# Fitting a minibinder to a DinB family protein

This site on a DinB family protein from Arcicella poses a mixed chemical problem. Histidines and arginines lie among exposed aromatic rings, so a partner has to cover greasy surface without stranding polar groups. The starting binder, 64 residues long, approached it with an N-terminal loop and two helices.

Target: MTLEQLQYPVGKWAAKENYSSEEIQANIAEVLAYATKFKELTQNLSEEDLEKTYREGSWTIRQVIHHVADTHLWHFIRIKQALTEENPAGVFGNVNALAVLPDTQKAPIEDSLQMIESTHKRYAYVFSNIPASDYGRTYYHPFRQINVTVPQALDMTVWHSRHHYGHILIALGFSI

Starting binder: QKVIPSDDDEESLEPAMERLAKLRKKLAELESSGKGGSEEAKKLRKKIEELTKIIIEYMKQFLR

A model of the two together, with the target as the first chain:
């Protein structure tokens, strides 16, 4: 695999201007499926496995799991910000600094796997229960410097799930 | 403390620095073409200032 393929096993995320009803429903189903996919892949990994990396100098599997748990809380809150405020700045933080905190580096993964599961179930519930007339609502993404629509935010979470799931597969020696 | 690359183009330093470089290049092109007072150039300066502040704040976390 090339360096770029190791960094971005499913490519970079790009905002799509429009999503069909079928695409939105498929993305809702996929974010719900990801409620348990990280646990299914990783809950029985050894400590040695959790220290594996997907490329030279990358995060470990442990760090990736904790990162997904932390950032998907932000994804969940950003959607609720978009639904309750007029184009608010979405919550964000320093993922490079988070990755070197003691818990991200060393904590057991069980609690983060449970956070991912609960967050994704709640995330899918929100999308399954809002009217389509709210799909035009946005939040502002300060790093990307774009307004993100509700369907774009859902697609970004699906991509981010696939992206880091891909990193874990590579670190374990699986084909993607 | 060393910055570890996230390979996450959402909120990490490397994509932010790449985006800043692109904004600066676009502003320089407008300025060299005599459009430095344009509304587009003003918007670019605001984006550059905003992103620079975020990058500086991120770098401070590694210096404490």
């Amino acid at each position: 695999m090339t360096l770029e393929q190791l960094q971005y096993p499913v490519g970079k995320w790009a905002a799509k201007e429009n999503y069909s009803s079928e695409e939105i429903q498929a993305n809702i189903a996929e974010v719900l499926a990801y409620a348990t996919k990280f646990k299914e892949l990783t809950q029985n990994l050894s400590e040695e496995d959790l220290e594996k990396t997907y490329r030279e100098g990358s995060w470990t599997i442990r760090q990736v799991i904790h990162h997904v748990a932390d950032t998907h809380l932000w994804h969940f809150i950003r959607i609720k910000q978009a639904l309750t405020e007029e184009n608010p700045a979405g919550v964000f933080g320093n993922v490079n600094a988070l990755a070197v905190l003691p818990d991200t580096q060393k904590a057991p993964i069980e609690d983060s796997l449970q956070m991912i599961e609960s967050t994704h179930k709640r995330y899918a519930y929100v999308f399954s229960n809002i009217p389509a007339s709210d799909y035009g609502r946005t939040y502002y993404h300060p790093f990307r410097q774009i307004n993100v629509t509700v369907p774009q935010a859902l697609d970004m979470t699906v991509w981010h799930s696939r992206h880091h799931y891909g990193h874990i597969l590579i670190a374990l020696g699986f084909s993607i | 403390q060393k910055v570890i690359p996230s390979d996450d183009d959402e909120e990490s330093l490397e994509p932010a620095m790449e985006r800043l470089a692109k904004l600066r290049k676009k502003l320089a092109e407008l300025e060299s073409s005599g459009k430095g007072g344009s509304e587009e150039a003003k918007k670019l300066r605001k984006k550059i200032e905003e992103l620079t502040k975020i990058i500086i704040e991120y770098m401070k976390q590694f210096l404490r």

Every structure here was predicted, and every binding outcome was computed from those models rather than measured. Each step was compared with the reference, the leading design at that point. Swaps are always in the binder, and the residues they touch are the target's.

## Step 1: R19Q, E50T, L51F

Binder R19 hydrogen-bonded to the target's F143 backbone, E50 bonded to Y140 and Q145, and L51 grazed P142. The variant ranked far lower. No reliable pose emerged, perhaps because polar links to this target loop were removed together.

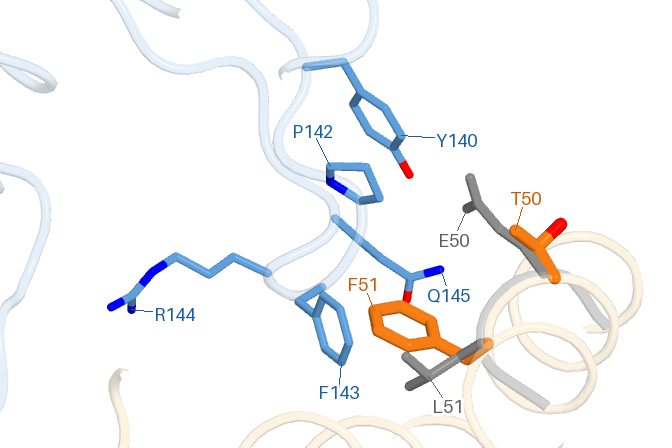
E50T and L51F near Y140, P142 and Q145, overlaid on the earlier pose, with old side chains gray, new ones orange and target residues blue. Each close-up shows one of several predicted models, with close polar atoms joined by dashes; the description keeps to bonds found in a majority of the models.

## Step 2: V3A, R19Q, E50L

Binder V3 rested on target N96, while R19 and E50 held the Y140–Q145 stretch. Predicted affinity fell. The model could not place the binder with confidence, leaving the cost unassigned.

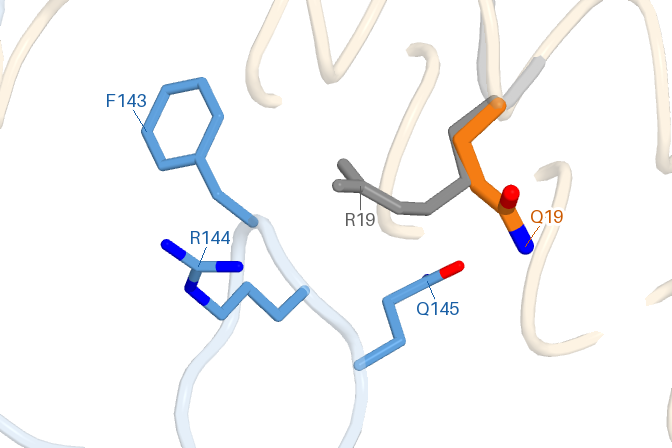
R19Q near target F143, R144 and Q145, overlaid on the earlier pose.

## Step 3: P5R, E11A, L23V, Y58V

Binder E11 formed a salt bridge with target R78, and Y58 lay against G93, N94 and F143; P5 and L23 were peripheral. The set was predicted to impair binding severely. The pose became uncertain, plausibly from losing both a charge pair and a broad ring.

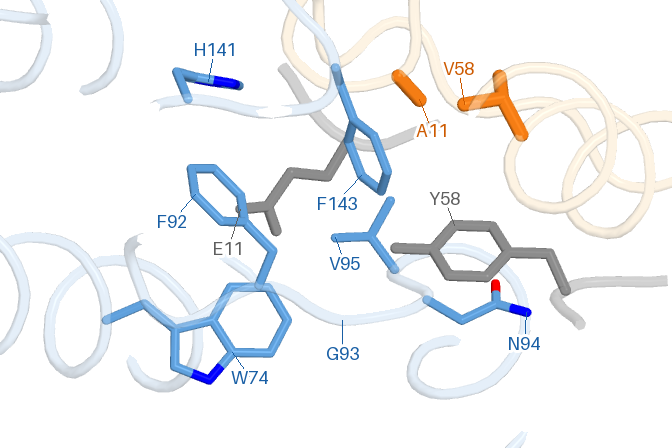
E11A and Y58V with target W74, G93, N94 and F143.

## Step 4: L13V, E18K, R19M

The backbone of binder L13 bonded to target N96, E18 brushed K12, and R19 lay along R144. This design came out far behind in the prediction, without a dependable pose. Methionine cannot reproduce arginine's hydrogen bonding, and the new lysine may have repelled target K12.

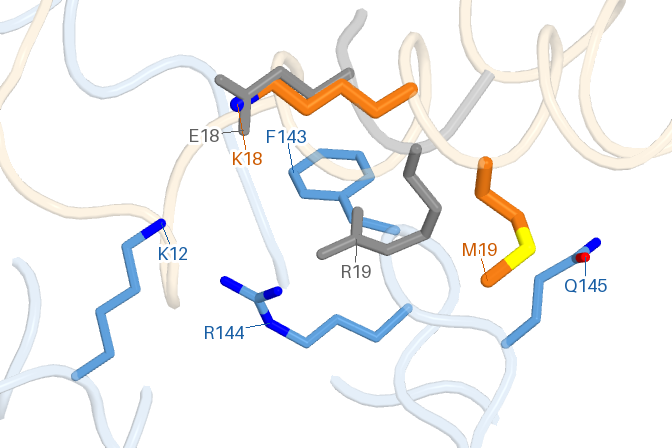
R19M and E18K with target K12, F143 and R144.

## Step 5: D7H, R19Y, Y58A

Binder D7 paired with target R55 and bonded to Q7 and Y54, while R19 and Y58 both touched F143. Predicted affinity fell steeply, and no convincing complex formed. Every design lacking R19 had now lost ground, although that residue was never changed alone.

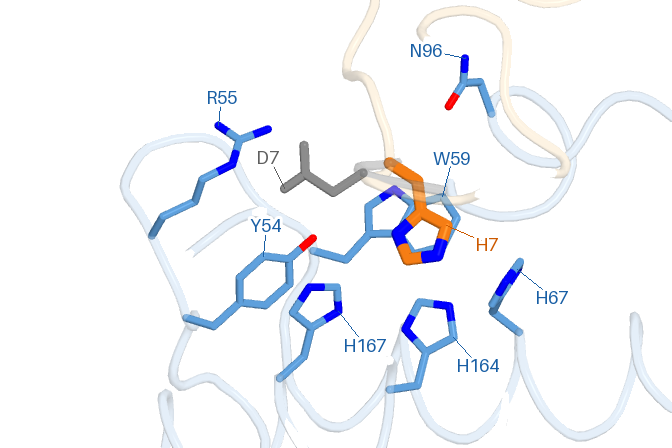
D7H among target Y54, R55 and W59.

## Step 6: F62L

Binder F62, on the second helix, sat against target N96 and A97. The ranking hardly moved, and the swap was set aside. Leucine covered the same residues, suggesting that an aromatic ring was unnecessary there.

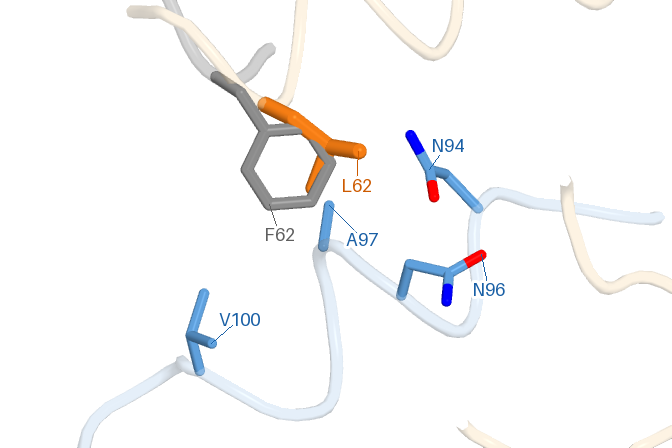
F62L beside target N96 and A97.

## Step 7: I4P, E11D, P15F

Binder I4 touched target W59 and V100 and bonded to N96 through its backbone. E11 paired with R78, and P15 had no lasting partner. The variant ranked higher and became the reference.

Binder P4 kept the N96 bond, and neighboring P5 gained a backbone bond to W59. D11 retained the salt bridge and added a bond to H141, while F15 settled on F143 and R144. New surface coverage and a stiffer loop could both have contributed, but the swaps were not separated.

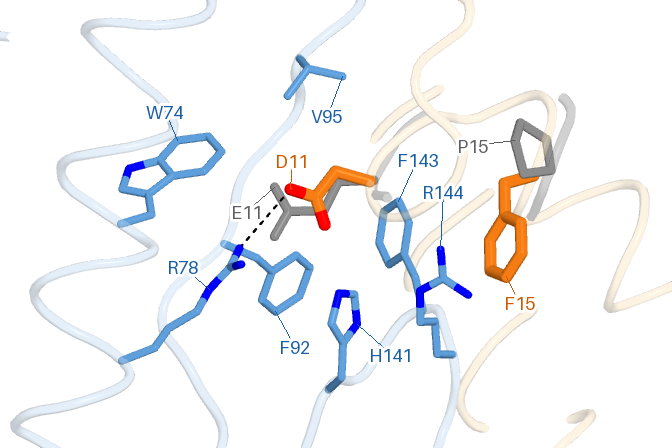
E11D and P15F with target R78, H141, F143 and R144.

## Step 8: Y58M

Binder Y58 covered target F92, G93, N94 and F143. Predicted affinity stayed about level, so the reference stood. Methionine kept the N94 and F143 contacts, which may be the useful part of tyrosine's footprint.

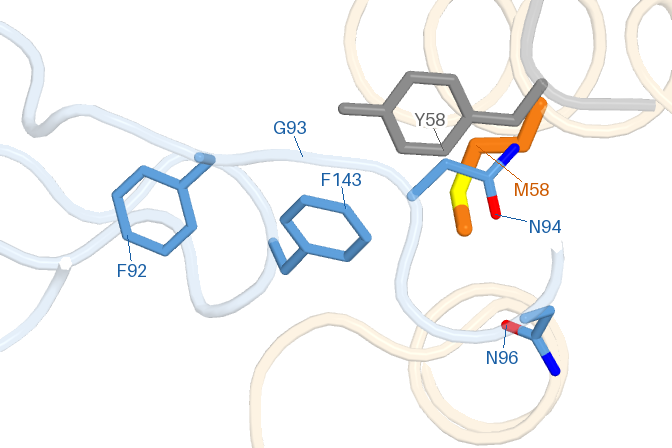
Y58M with target F92, G93, N94 and F143.

## Step 9: L23R

Binder L23, on the first helix, only skimmed target Q145. The swap was expected to hurt badly. Arginine gained a hydrogen bond to Q145, but the distant binder P5 lost hold of G57 and W59. The local contacts do not explain the loss; leucine may have helped the binder's helices pack together.

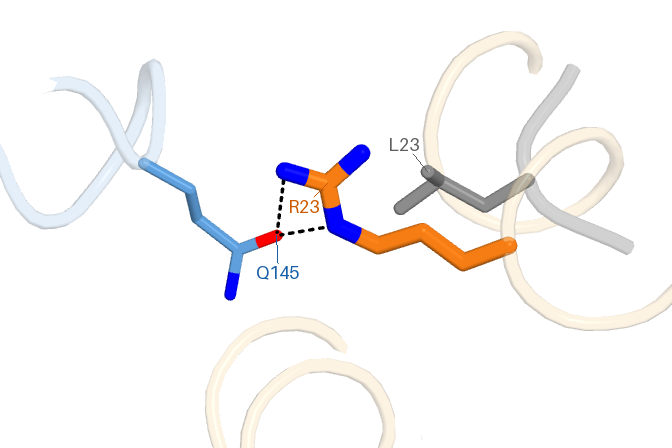
L23R beside target Q145.

## Step 10: P4L, D7T, D9P, L13F

Binder P4 and L13 made backbone bonds to target N96, D7 paired with R55, and D9 touched K12 and W159. The design ranked much lower and had no trustworthy pose. Removing acids while moving a proline probably disturbed both the loop's charge and its shape.

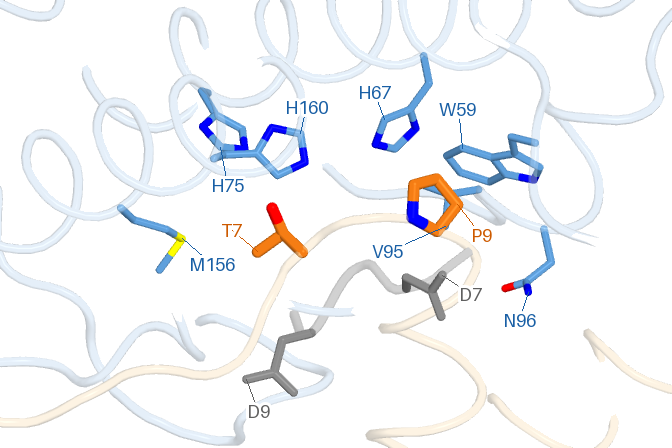
D7T and D9P with target W59, H67 and H160, overlaid on the earlier pose.

## Step 11: S6D, E10R, S12N, L51H

Binder S6 leaned on target W59 and E10 paired with R78, while S12 and L51 made glancing contacts. Predicted affinity fell sharply, and the placement was unresolved. Reversing a charge beside target R78 is a plausible cause, though untested alone.

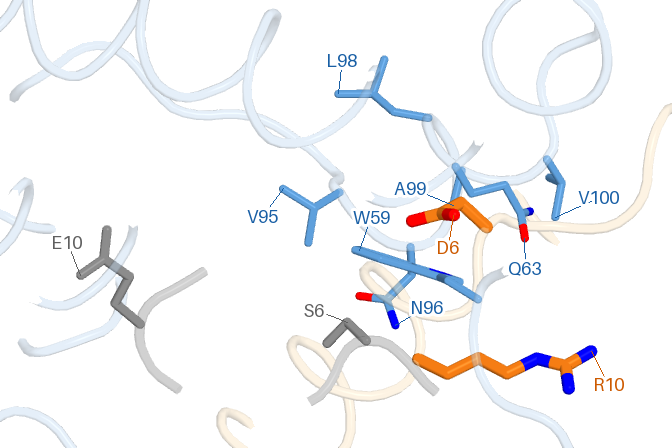
E10R and S6D with target W59, Q63 and N96, overlaid on the earlier pose.

## Step 12: P4N

Binder P4 met target N96 through a backbone hydrogen bond. This single swap came out far behind in the prediction. The bond disappeared, and the flanking binder residues V3 and P5 lost their contacts too. Asparagine, more flexible and polar than proline or the original isoleucine, probably held this segment in place less well.

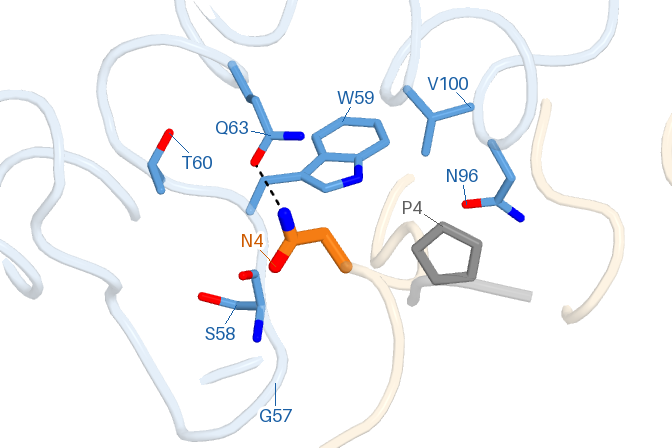
P4N with target G57, W59 and N96.

## Step 13: D7E, E50D, I54T, Y58E

Binder D7 engaged target Q7, Y54 and R55, E50 bonded to Y140, and I54 and Y58 shared the F92/F143 patch. Together the swaps were predicted to impair binding greatly. The binder shifted, and E7 lost the R55 salt bridge despite keeping its charge. Altered reach and poorer coverage of the aromatic patch may both have mattered.

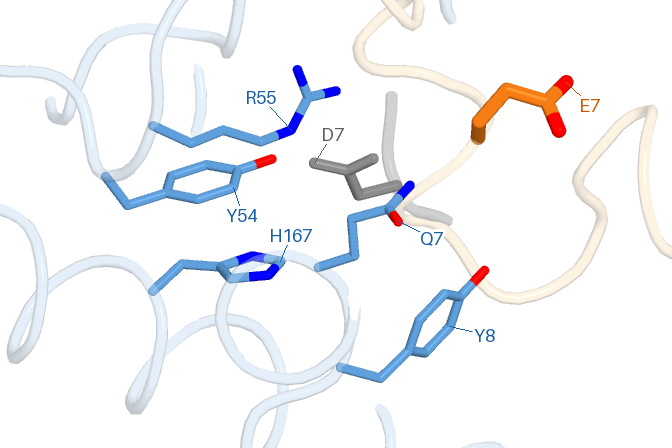
D7E with target Q7, Y8, Y54 and R55.

## Step 14: S12K, E14Q, L51F, F62L

Binder E14 bonded to target N96 and F62 rested on N96 and A97, while S12 and L51 lay at the margin. The variant ranked far lower, with no credible pose. F62L had been neutral alone, so suspicion fell on its companions.

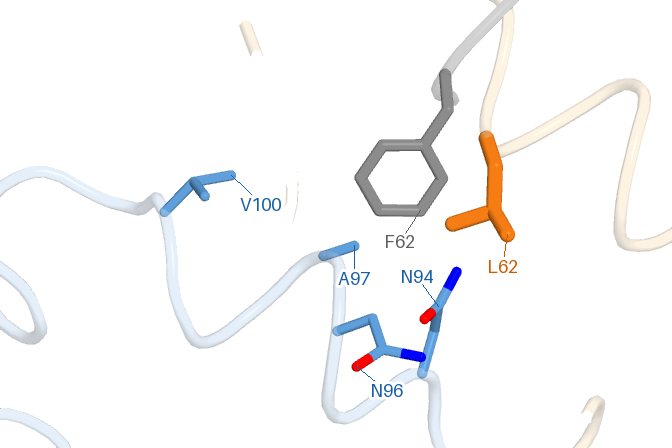
F62L with target N94, N96 and A97.

## Step 15: P4F, E14Q, Q61E

Binder P4 and E14 both bonded to target N96, and Q61 touched A97. Predicted affinity fell a long way. All those contacts faded and binder P5 released W59, consistent with the loop loosening as in step 12, though the other swaps could share the blame.

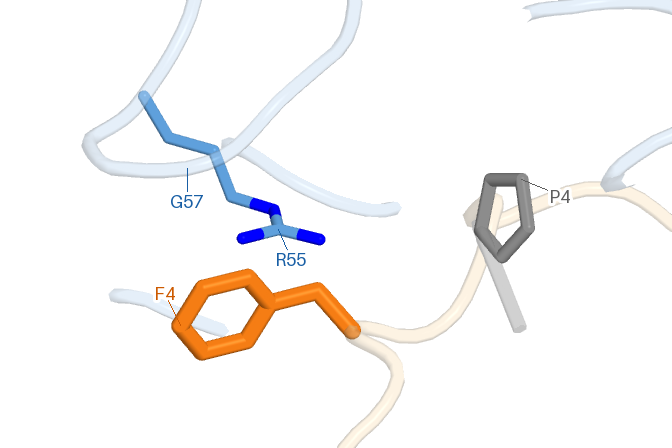
P4F near target R55 and G57, with the old binder overlaid on the new pose.

## Step 16: D9M, A16V, E50I

Binder D9 touched target K12 and W159, A16 sat against F143, and E50 bonded to Y140. The combination was expected to hurt considerably and gave no settled pose. Greasy replacements removed polar groups, and valine may have crowded F143.

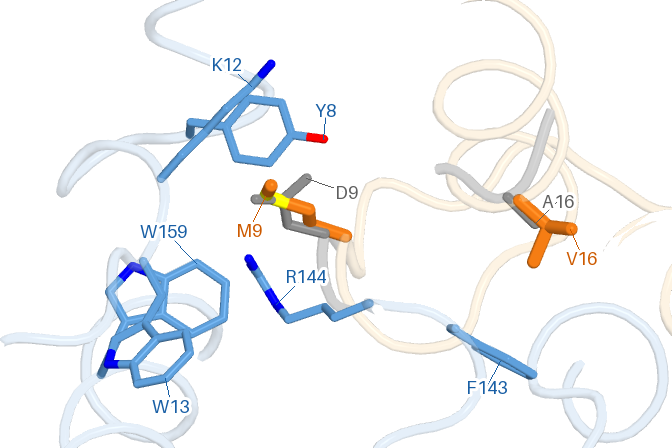
D9M and A16V with target K12, F143 and W159.

## Step 17: P5K, E10D, Y58M, F62L

Binder P5 touched target G57 and W59, E10 engaged H75, R78 and M156, and Y58 and F62 covered the F92–A97 stretch. Predicted affinity rose, making this the reference.

Binder K5 bonded backbone to backbone with G57 and W59, despite lying near the positive R55. D10 moved onto R144, and D9 now formed a salt bridge with that arginine. Since Y58M and F62L had each been neutral, the loop swaps seem the likelier source of the gain, though neither was isolated.

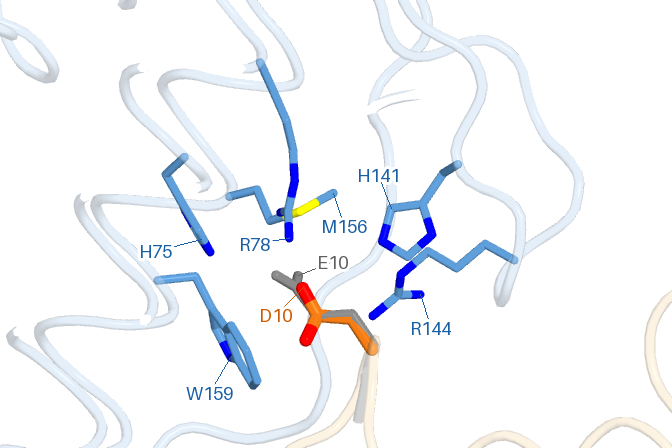
E10D with target H75, R78 and R144.

## Step 18: D9V

Binder D9 paired with target R144 and touched Y8, K12 and W159. The variant ranked lower. Valine kept the aromatic contacts but lost K12 and R144, suggesting that packing could not replace the negative charge.

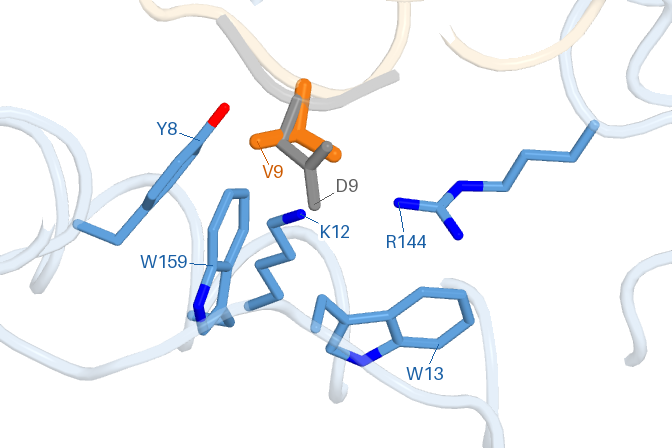
D9V with target Y8, K12, R144 and W159.

## Step 19: D8G

Binder D8 rested on target H67 and hydrogen-bonded to H160. The swap was predicted to improve binding and was kept. Glycine itself made little contact, but binder D9 now bonded to H67, H160 and H164. The added backbone freedom probably let the neighboring acid fit the histidine cluster better.

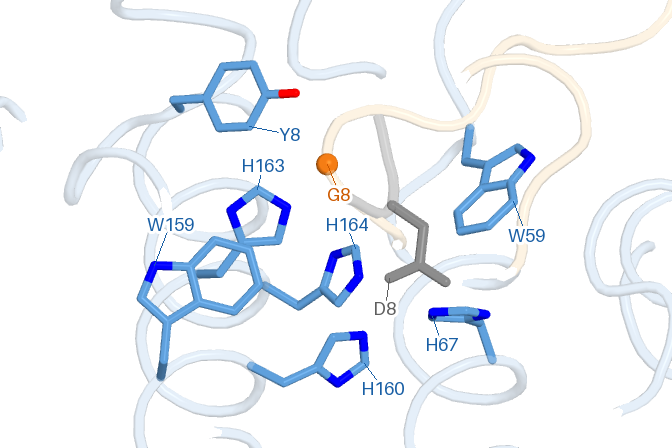
D8G with target H67, H160, H163 and H164.

## What this target wants

The best design came from step 19 and ranked far higher than the start, with a confidently predicted interface. It carried I4P, P5K, D8G, E10D, E11D, P15F, Y58M and F62L.

Final binder: QKVPKSDGDDDSLEFAMERLAKLRKKLAELESSGKGGSEEAKKLRKKIEELTKIIIEMMKQLLR

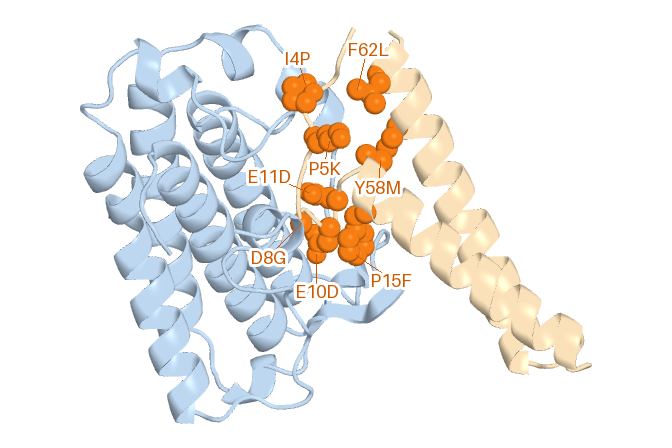
The final complex, with the target pale blue, the binder pale orange and changed side chains as orange spheres.

The predictions favored a well-shaped loop presenting short acids: binder D7 to target R55, D9 to the histidine cluster, D10 to R144 and D11 to R78. Proline suited binder position 4, beside target W59, and glycine suited position 8.

On the helices, the favored designs surrounded target F143 with binder F15, a small A16, I54 and M58, while R19 bonded to that loop's backbone. Methionine served about as well as tyrosine at 58, and leucine as well as phenylalanine at 62. Many of the other preferences rest on grouped swaps and are less certain.

The clearest things to avoid, on these predictions, were asparagine at binder position 4, valine in place of the acid at 9, and arginine in place of the leucine at 23.